Scientist: The target is a DUF402 domain-containing protein from Eubacteriales, and the binder is a 65-residue minibinder.

Target sequence: MKRKFLDGRNWTWLEKYTYEIKYIEDLFEGYISFLKIESVKEKLVVDYDDRPNVCLCDDGYKGLIFLPDHEKWCASAVFDREGKFVEIYFDIIKGAGVNEEEIPYFDDLYLDVVMTADTKLRILDEEELEEALEVGDITKEDYDMAYATSKKVIEEIIPNEAFTMDFFRRYLNQFESEK

Starting binder: QYYLNFDSLPEMKAAYDEYKRELEESEAAEEAGDEEGALSPPEEFDLVVALNFLRHLIAKAEAAQ

Predicted starting complex, target first:
């Protein structure tokens, strides 16, 4: 189980970037982080089953990481250098907190749900969740909660365009206007 | 696990309705404590994913009419 932070340190493909974190009270209450990406070590390119060579991150891209207080997921939205939506990535989490440097973090529970700009969903790391249960890294309660949360994300959170489209756009615009 | 290759909008809608009934039956079995009638978490999740994919296909087909 991996701990991930809202300051972008886990985005290991980044070379130079800045971040800003706020606590917000909106559709959800929680921490939102804006990553302004100046340069990457290497373009993050993935091949999806039905679409090869999808660029998920490059110089000038923008990231928003949202960690709500009372949910078991963390959502990361990516926009290209022109501000076009690229994808939203949901980490399913066991828990969250703030470290001694006041940086929000969460403990990743393996299972991930990704929606790309074509609105197609992809499920990641289900095999890792199964293995974690088998070796005793997680409890049956954690395992069942990971599936229940993933179901909620697909059935309730992703279809809510006020969140998946408008909320992240509003905060992108707000962060970029604060210069 | 679920058949998702359809040629027509009526077929897509019929599959959606069938899979939705299967999900609802599993959810009812779970609430009733019927372990044999309820899908396992990964089986239920496969069905949730399939329903979302069918919703996407149906929406795309309807927009093309």

Where do they meet?

Colleague: The binder's second helix lies against a target strand carrying Thr119, Leu121 and Ile123, and a target helix carrying Tyr147, Lys151, Ile154 and Glu155. All structures and effects on binding here are computational judgments from a structure prediction model, not measurements. Each trial alters the template, meaning the best design so far.

Scientist: What does changing the binder's valine 49 to serine do?

Colleague: The calculation strongly disfavors it. Val49, on the second helix, rests against target Ile123, and the serine variant has no reliable predicted placement. A small hydroxyl side chain is probably a poor partner for that hydrocarbon surface.

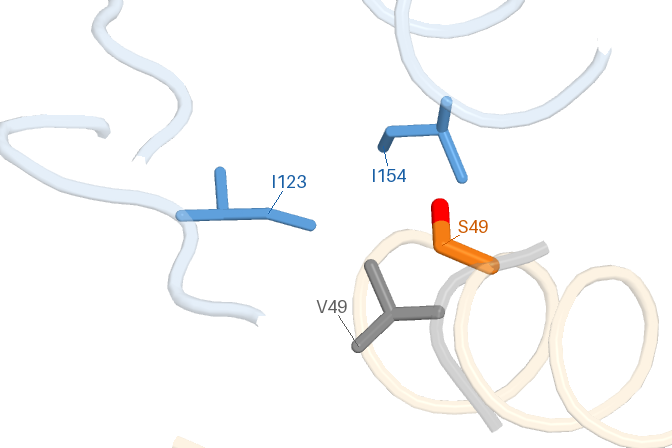
Valine 49 to serine near target Ile123 and Ile154, with the old side chain gray, the new one orange and target residues blue. Only one of the repeated predictions is pictured each time, with dashes for its possible hydrogen bonds; the description keeps to bonds found in a majority of the models.

Scientist: And glutamate 27 to lysine with valine 48 to leucine?

Colleague: That pair is disfavored. Binder Glu27, on the first helix, forms a salt bridge with target Lys151, while binder Val48 nestles among target Lys151, Ile154 and Glu155. The new complex is uncertain, so charge repulsion and crowding are both possible causes.

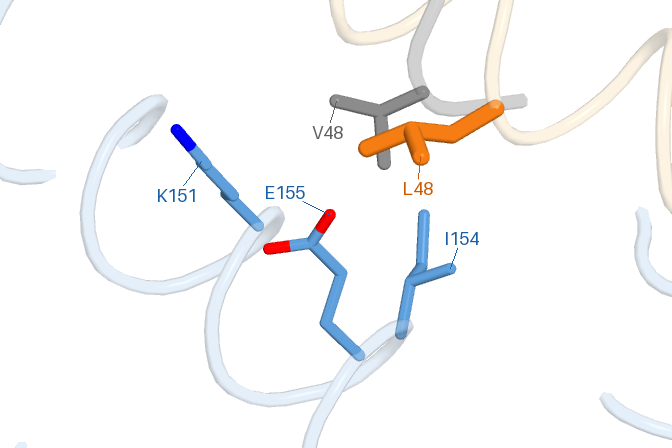
Valine 48 to leucine beside target Lys151, Ile154 and Glu155.

Scientist: What about glutamate 27 to asparagine with proline 42 to leucine?

Colleague: They are heavily disfavored, with no dependable arrangement to inspect. Neutral asparagine cannot keep the salt bridge to target Lys151, and binder Pro42, early in the second helix, normally leans on target Tyr147. Either substitution could be responsible.

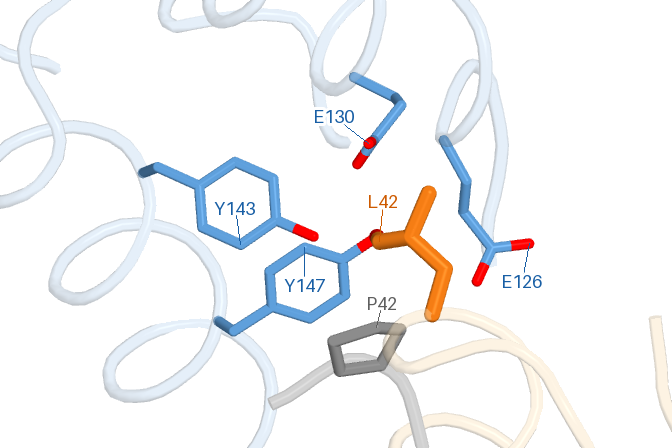
Proline 42 to leucine near target Glu126, Glu130, Tyr143 and Tyr147.

Scientist: Suppose the only substitution is proline 42 to valine.

Colleague: The calculation is about indifferent, so the template stays. Valine takes over the contact with target Tyr147, suggesting that the proline ring is dispensable. Nearby, binder Pro41 shifts from target Tyr147 to Asp144, and binder Glu44 loses its salt bridge to target Lys151.

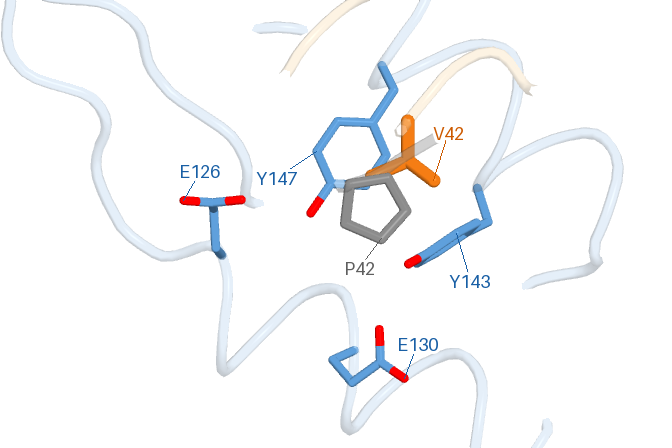
Proline 42 to valine with target Glu126, Glu130, Tyr143 and Tyr147.

Scientist: How about proline 10 to glutamate, lysine 13 to arginine, alanine 38 to serine and histidine 56 to glutamine?

Colleague: Together they are disfavored. Binder positions 10 and 13 in the first helix and 38 in the loop have no steady target contact, whereas His56 hydrogen-bonds to target Thr119. The variant cannot be placed reliably, and the contacts do not single out a cause.

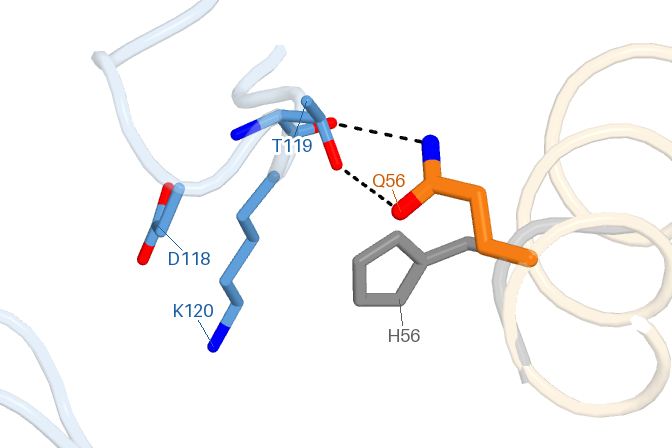
Histidine 56 to glutamine near target Asp118, Thr119 and Lys120.

Scientist: What comes of asparagine 52 to phenylalanine?

Colleague: The calculation favors it, and it becomes the template. Binder Asn52 lies against target Leu121 and Ile154; phenylalanine keeps those contacts and reaches Ile158. An aromatic ring likely suits this hydrophobic patch better than a small amide, even though binder His56 loses its hydrogen bond to target Thr119.

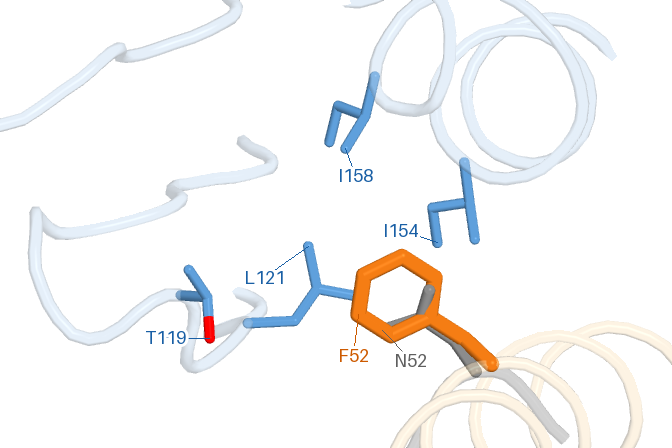
Asparagine 52 to phenylalanine among target Thr119, Leu121, Ile154 and Ile158.

Scientist: And leucine 23 to tyrosine?

Colleague: This one is disfavored. Leu23, on the binder's first helix, only grazes target Lys151 and Glu155, while tyrosine hydrogen-bonds to both and lies against the lysine. The added contacts do not explain the result, though pulling water away from charged groups may cost more than the bonds return.

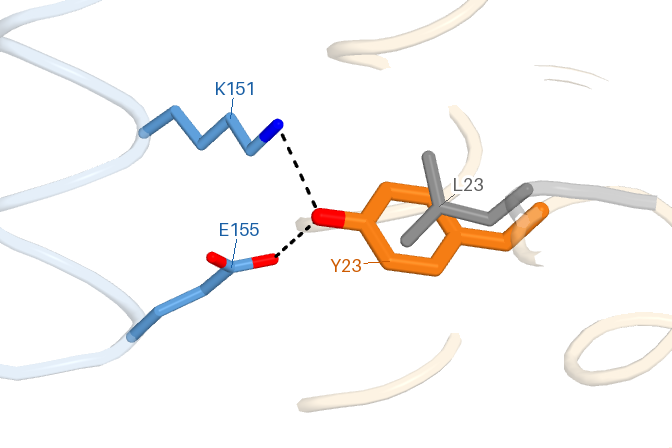
Leucine 23 to tyrosine beside target Lys151 and Glu155.

Scientist: How does valine 48 to histidine fare?

Colleague: It is strongly disfavored. Valine fits against target Lys151, Ile154 and Glu155, but histidine leaves the binder's position unresolved. Its larger, more polar ring may not fit a space suited to a compact hydrophobic group.

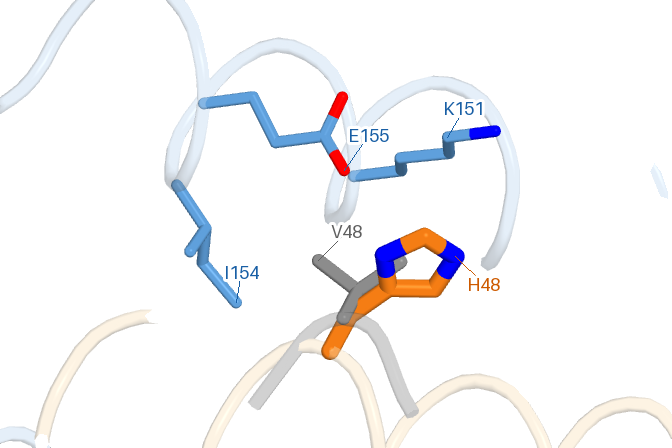
Valine 48 to histidine near target Lys151, Ile154 and Glu155.

Scientist: What about alanine 38 to threonine with histidine 56 to glutamine?

Colleague: The pair is favored, and both enter the template. Binder residue 38 still has no steady target contact. Where His56 only brushes target Thr119, Gln56 rests on it and forms hydrogen bonds, including to its backbone. That points to glutamine, but no trial isolates it, and it also appears in the earlier disfavored combination.

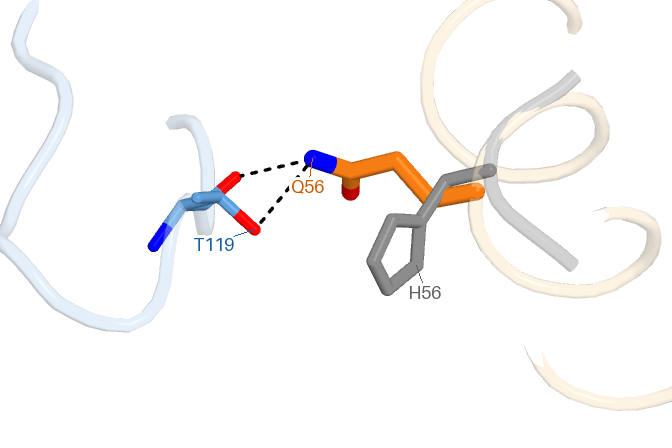
Histidine 56 to glutamine beside target Thr119.

Scientist: What happens with phenylalanine 52 to tyrosine?

Colleague: Tyrosine is favored by the calculation and carried forward. The ring still covers target Leu121, Ile154 and Ile158, and the residue now touches target Thr119 and hydrogen-bonds to its backbone. The hydroxyl seems to add a polar anchor at the edge of the hydrophobic patch. Binder Phe53 also gains contact with target Lys120.

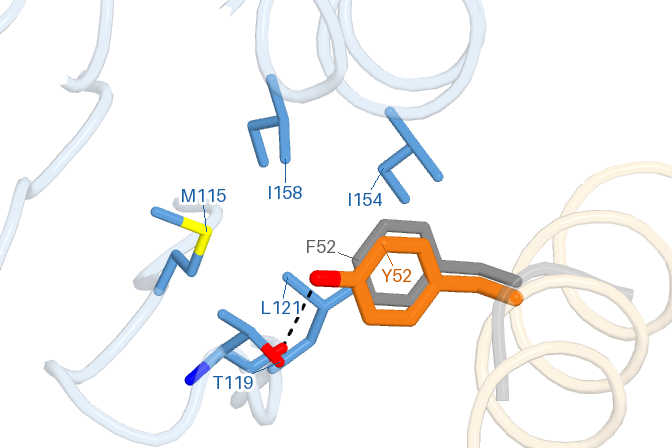
Phenylalanine 52 to tyrosine among target Met115, Thr119, Leu121, Ile154 and Ile158.

Scientist: And tyrosine 52 to leucine?

Colleague: The calculation disfavors that by a wide margin and gives no trustworthy complex. Leucine is hydrophobic, but it is shorter and has no hydroxyl for the backbone of target Thr119. Hydrophobicity alone appears insufficient here.

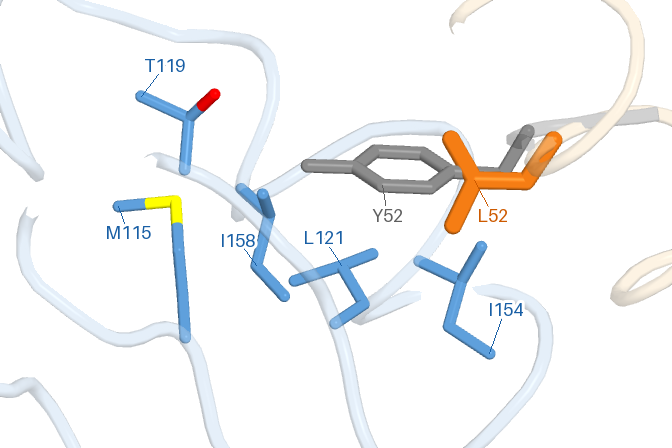
Tyrosine 52 to leucine near target Met115, Thr119, Leu121, Ile154 and Ile158.

Scientist: What about tyrosine 52 to asparagine, the starting residue?

Colleague: It is sharply disfavored too, and the binder's placement becomes doubtful. Asparagine can form hydrogen bonds, but probably cannot cover the target's hydrophobic patch and reach Thr119 as tyrosine does.

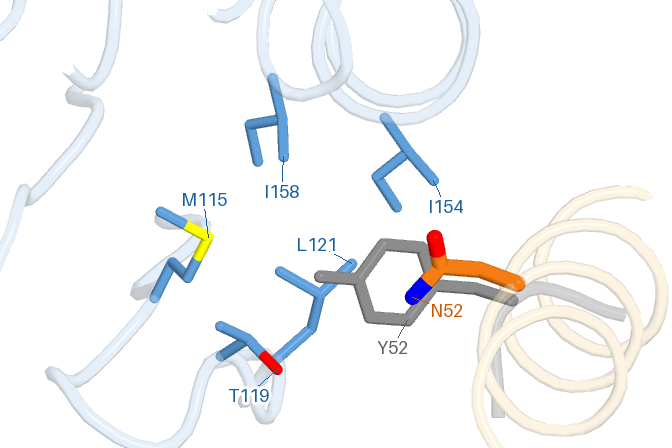
Tyrosine 52 to asparagine with target Met115, Thr119, Leu121, Ile154 and Ile158.

Scientist: How about tyrosine 19 to phenylalanine, lysine 20 to glutamine, proline 42 to lysine and phenylalanine 53 to isoleucine?

Colleague: This set is favored, and all four join the template. Binder positions 19 and 20, in the first helix, have no steady target contact before or after. Lys42 keeps proline's contact with target Tyr147 but not Tyr143, and Ile53 gives up phenylalanine's contacts with target Lys120 and Leu121. Binder Pro41 moves from the target tyrosines to Asp144, and binder Tyr52 loses target Ile158. These losses do not explain the gain. Lysine may suit the acidic neighborhood of target Glu126 and Glu130, but its share is unknown.

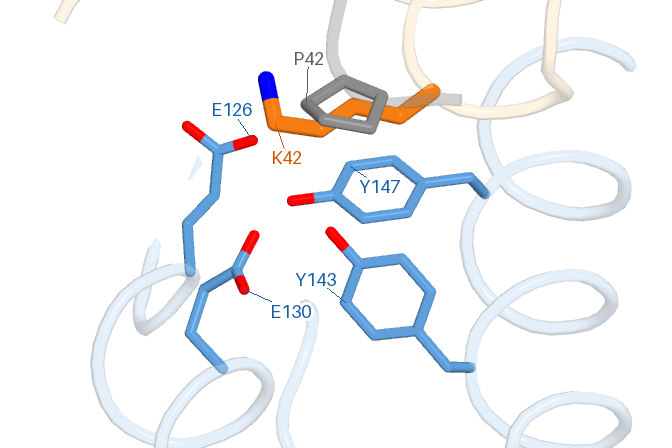
Proline 42 to lysine near target Glu126, Glu130, Tyr143 and Tyr147.

Scientist: What follows from lysine 42 to tyrosine, glutamate 44 to methionine, valine 49 to methionine and tyrosine 52 to phenylalanine?

Colleague: The combination is heavily disfavored, without a credible modelled complex. It removes the charge beside target Tyr147, the salt bridge from binder Glu44 to target Lys151 and the hydroxyl directed at target Thr119. It also lengthens the side chain facing target Ile123. Any of these could contribute.

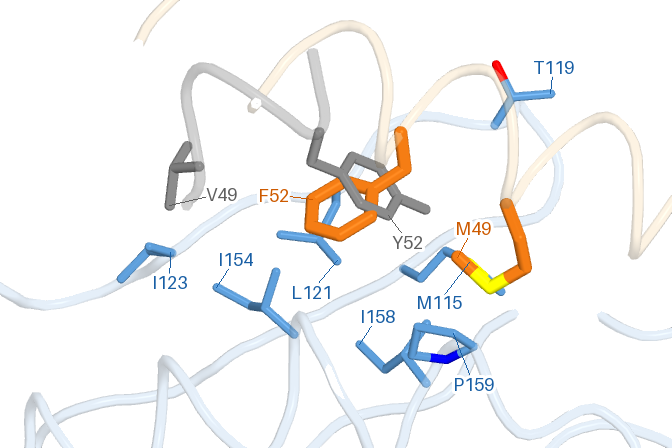
Tyrosine 52 to phenylalanine and valine 49 to methionine with target Met115, Thr119, Leu121, Ile123, Ile154, Ile158 and Pro159.

Scientist: And lysine 42 to tryptophan with tyrosine 52 to phenylalanine?

Colleague: The calculation strongly disfavors them and cannot settle on a placement. Phenylalanine cannot make tyrosine's hydrogen bond to target Thr119, which fits the earlier preference for tyrosine. A bulky, uncharged tryptophan beside target Tyr147 may add its own penalty.

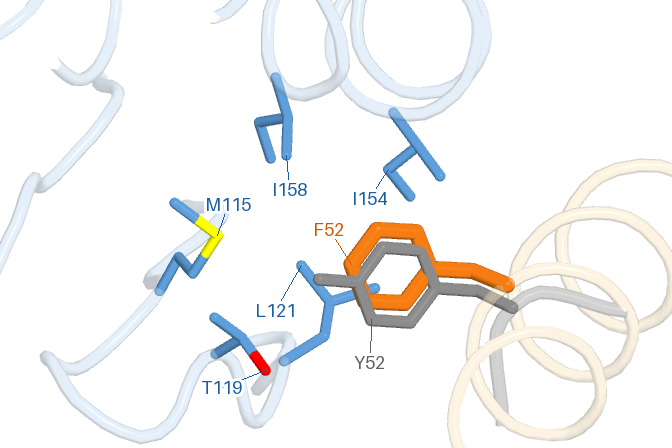
Tyrosine 52 to phenylalanine among target Met115, Thr119, Leu121, Ile154 and Ile158.

Scientist: What about lysine 42 to glutamate with glutamine 56 to histidine?

Colleague: That trial is greatly disfavored. Binder Glu42 keeps the contact with target Tyr147 and hydrogen-bonds to Tyr143, but brings negative charge close to target Glu126. Binder His56 bonds to target Thr119 without glutamine's backbone hydrogen bond. Both repulsion and the lost bond are plausible causes.

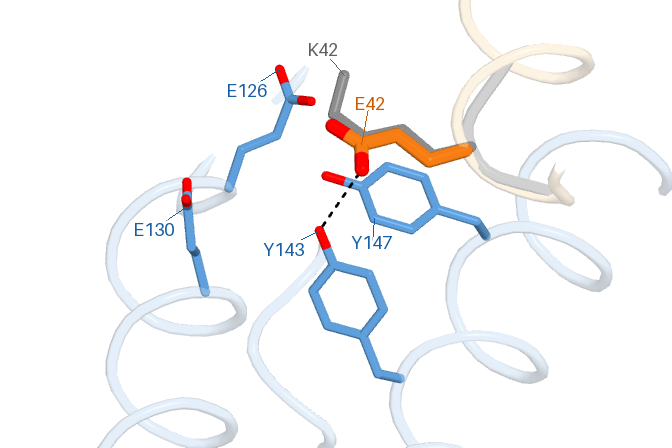
Lysine 42 to glutamate near target Glu126, Glu130, Tyr143 and Tyr147.

Scientist: Which design comes out best overall?

Colleague: The template carrying Phe19, Gln20, Thr38, Lys42, Tyr52, Ile53 and Gln56. The calculation favors it far above the start and predicts its interface with confidence.

Final binder: QYYLNFDSLPEMKAAYDEFQRELEESEAAEEAGDEEGTLSPKEEFDLVVALYILRQLIAKAEAAQ

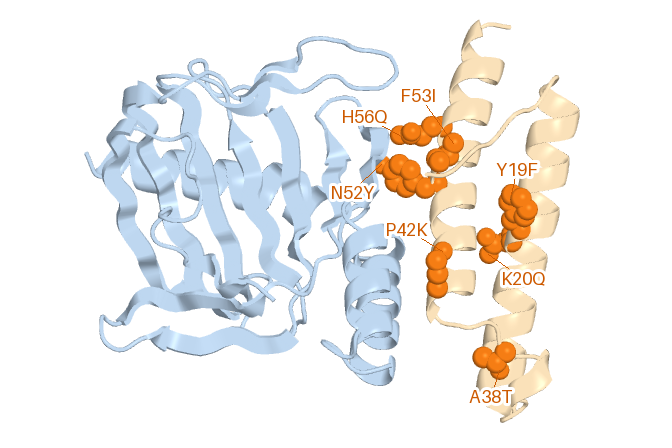
The final complex, with the target pale blue, the binder pale orange and side chains that differ from the start as orange spheres.

Scientist: So what does this target want from a binder?

Colleague: The predictions favor a helix with a hydrophobic center. Binder Phe45, never varied here, spans target Ile123, Tyr147 and Ile154, with compact valines at 48 and 49 beside it. At binder position 52 they favor tyrosine, whose ring covers target Leu121 and Ile154 while its hydroxyl can reach the Thr119 backbone.

With less certainty, because the evidence comes from combined substitutions, they favor glutamine at 56 bonding to that same backbone, lysine at 42 against target Tyr147, and glutamates at 27 and 44 pairing with target Lys151.

They argue against serine at binder position 49, histidine at 48, tyrosine at 23 and smaller nonaromatic residues at 52. More tentatively, they also discourage leucine at 48 and a negative charge or bulky ring at 42.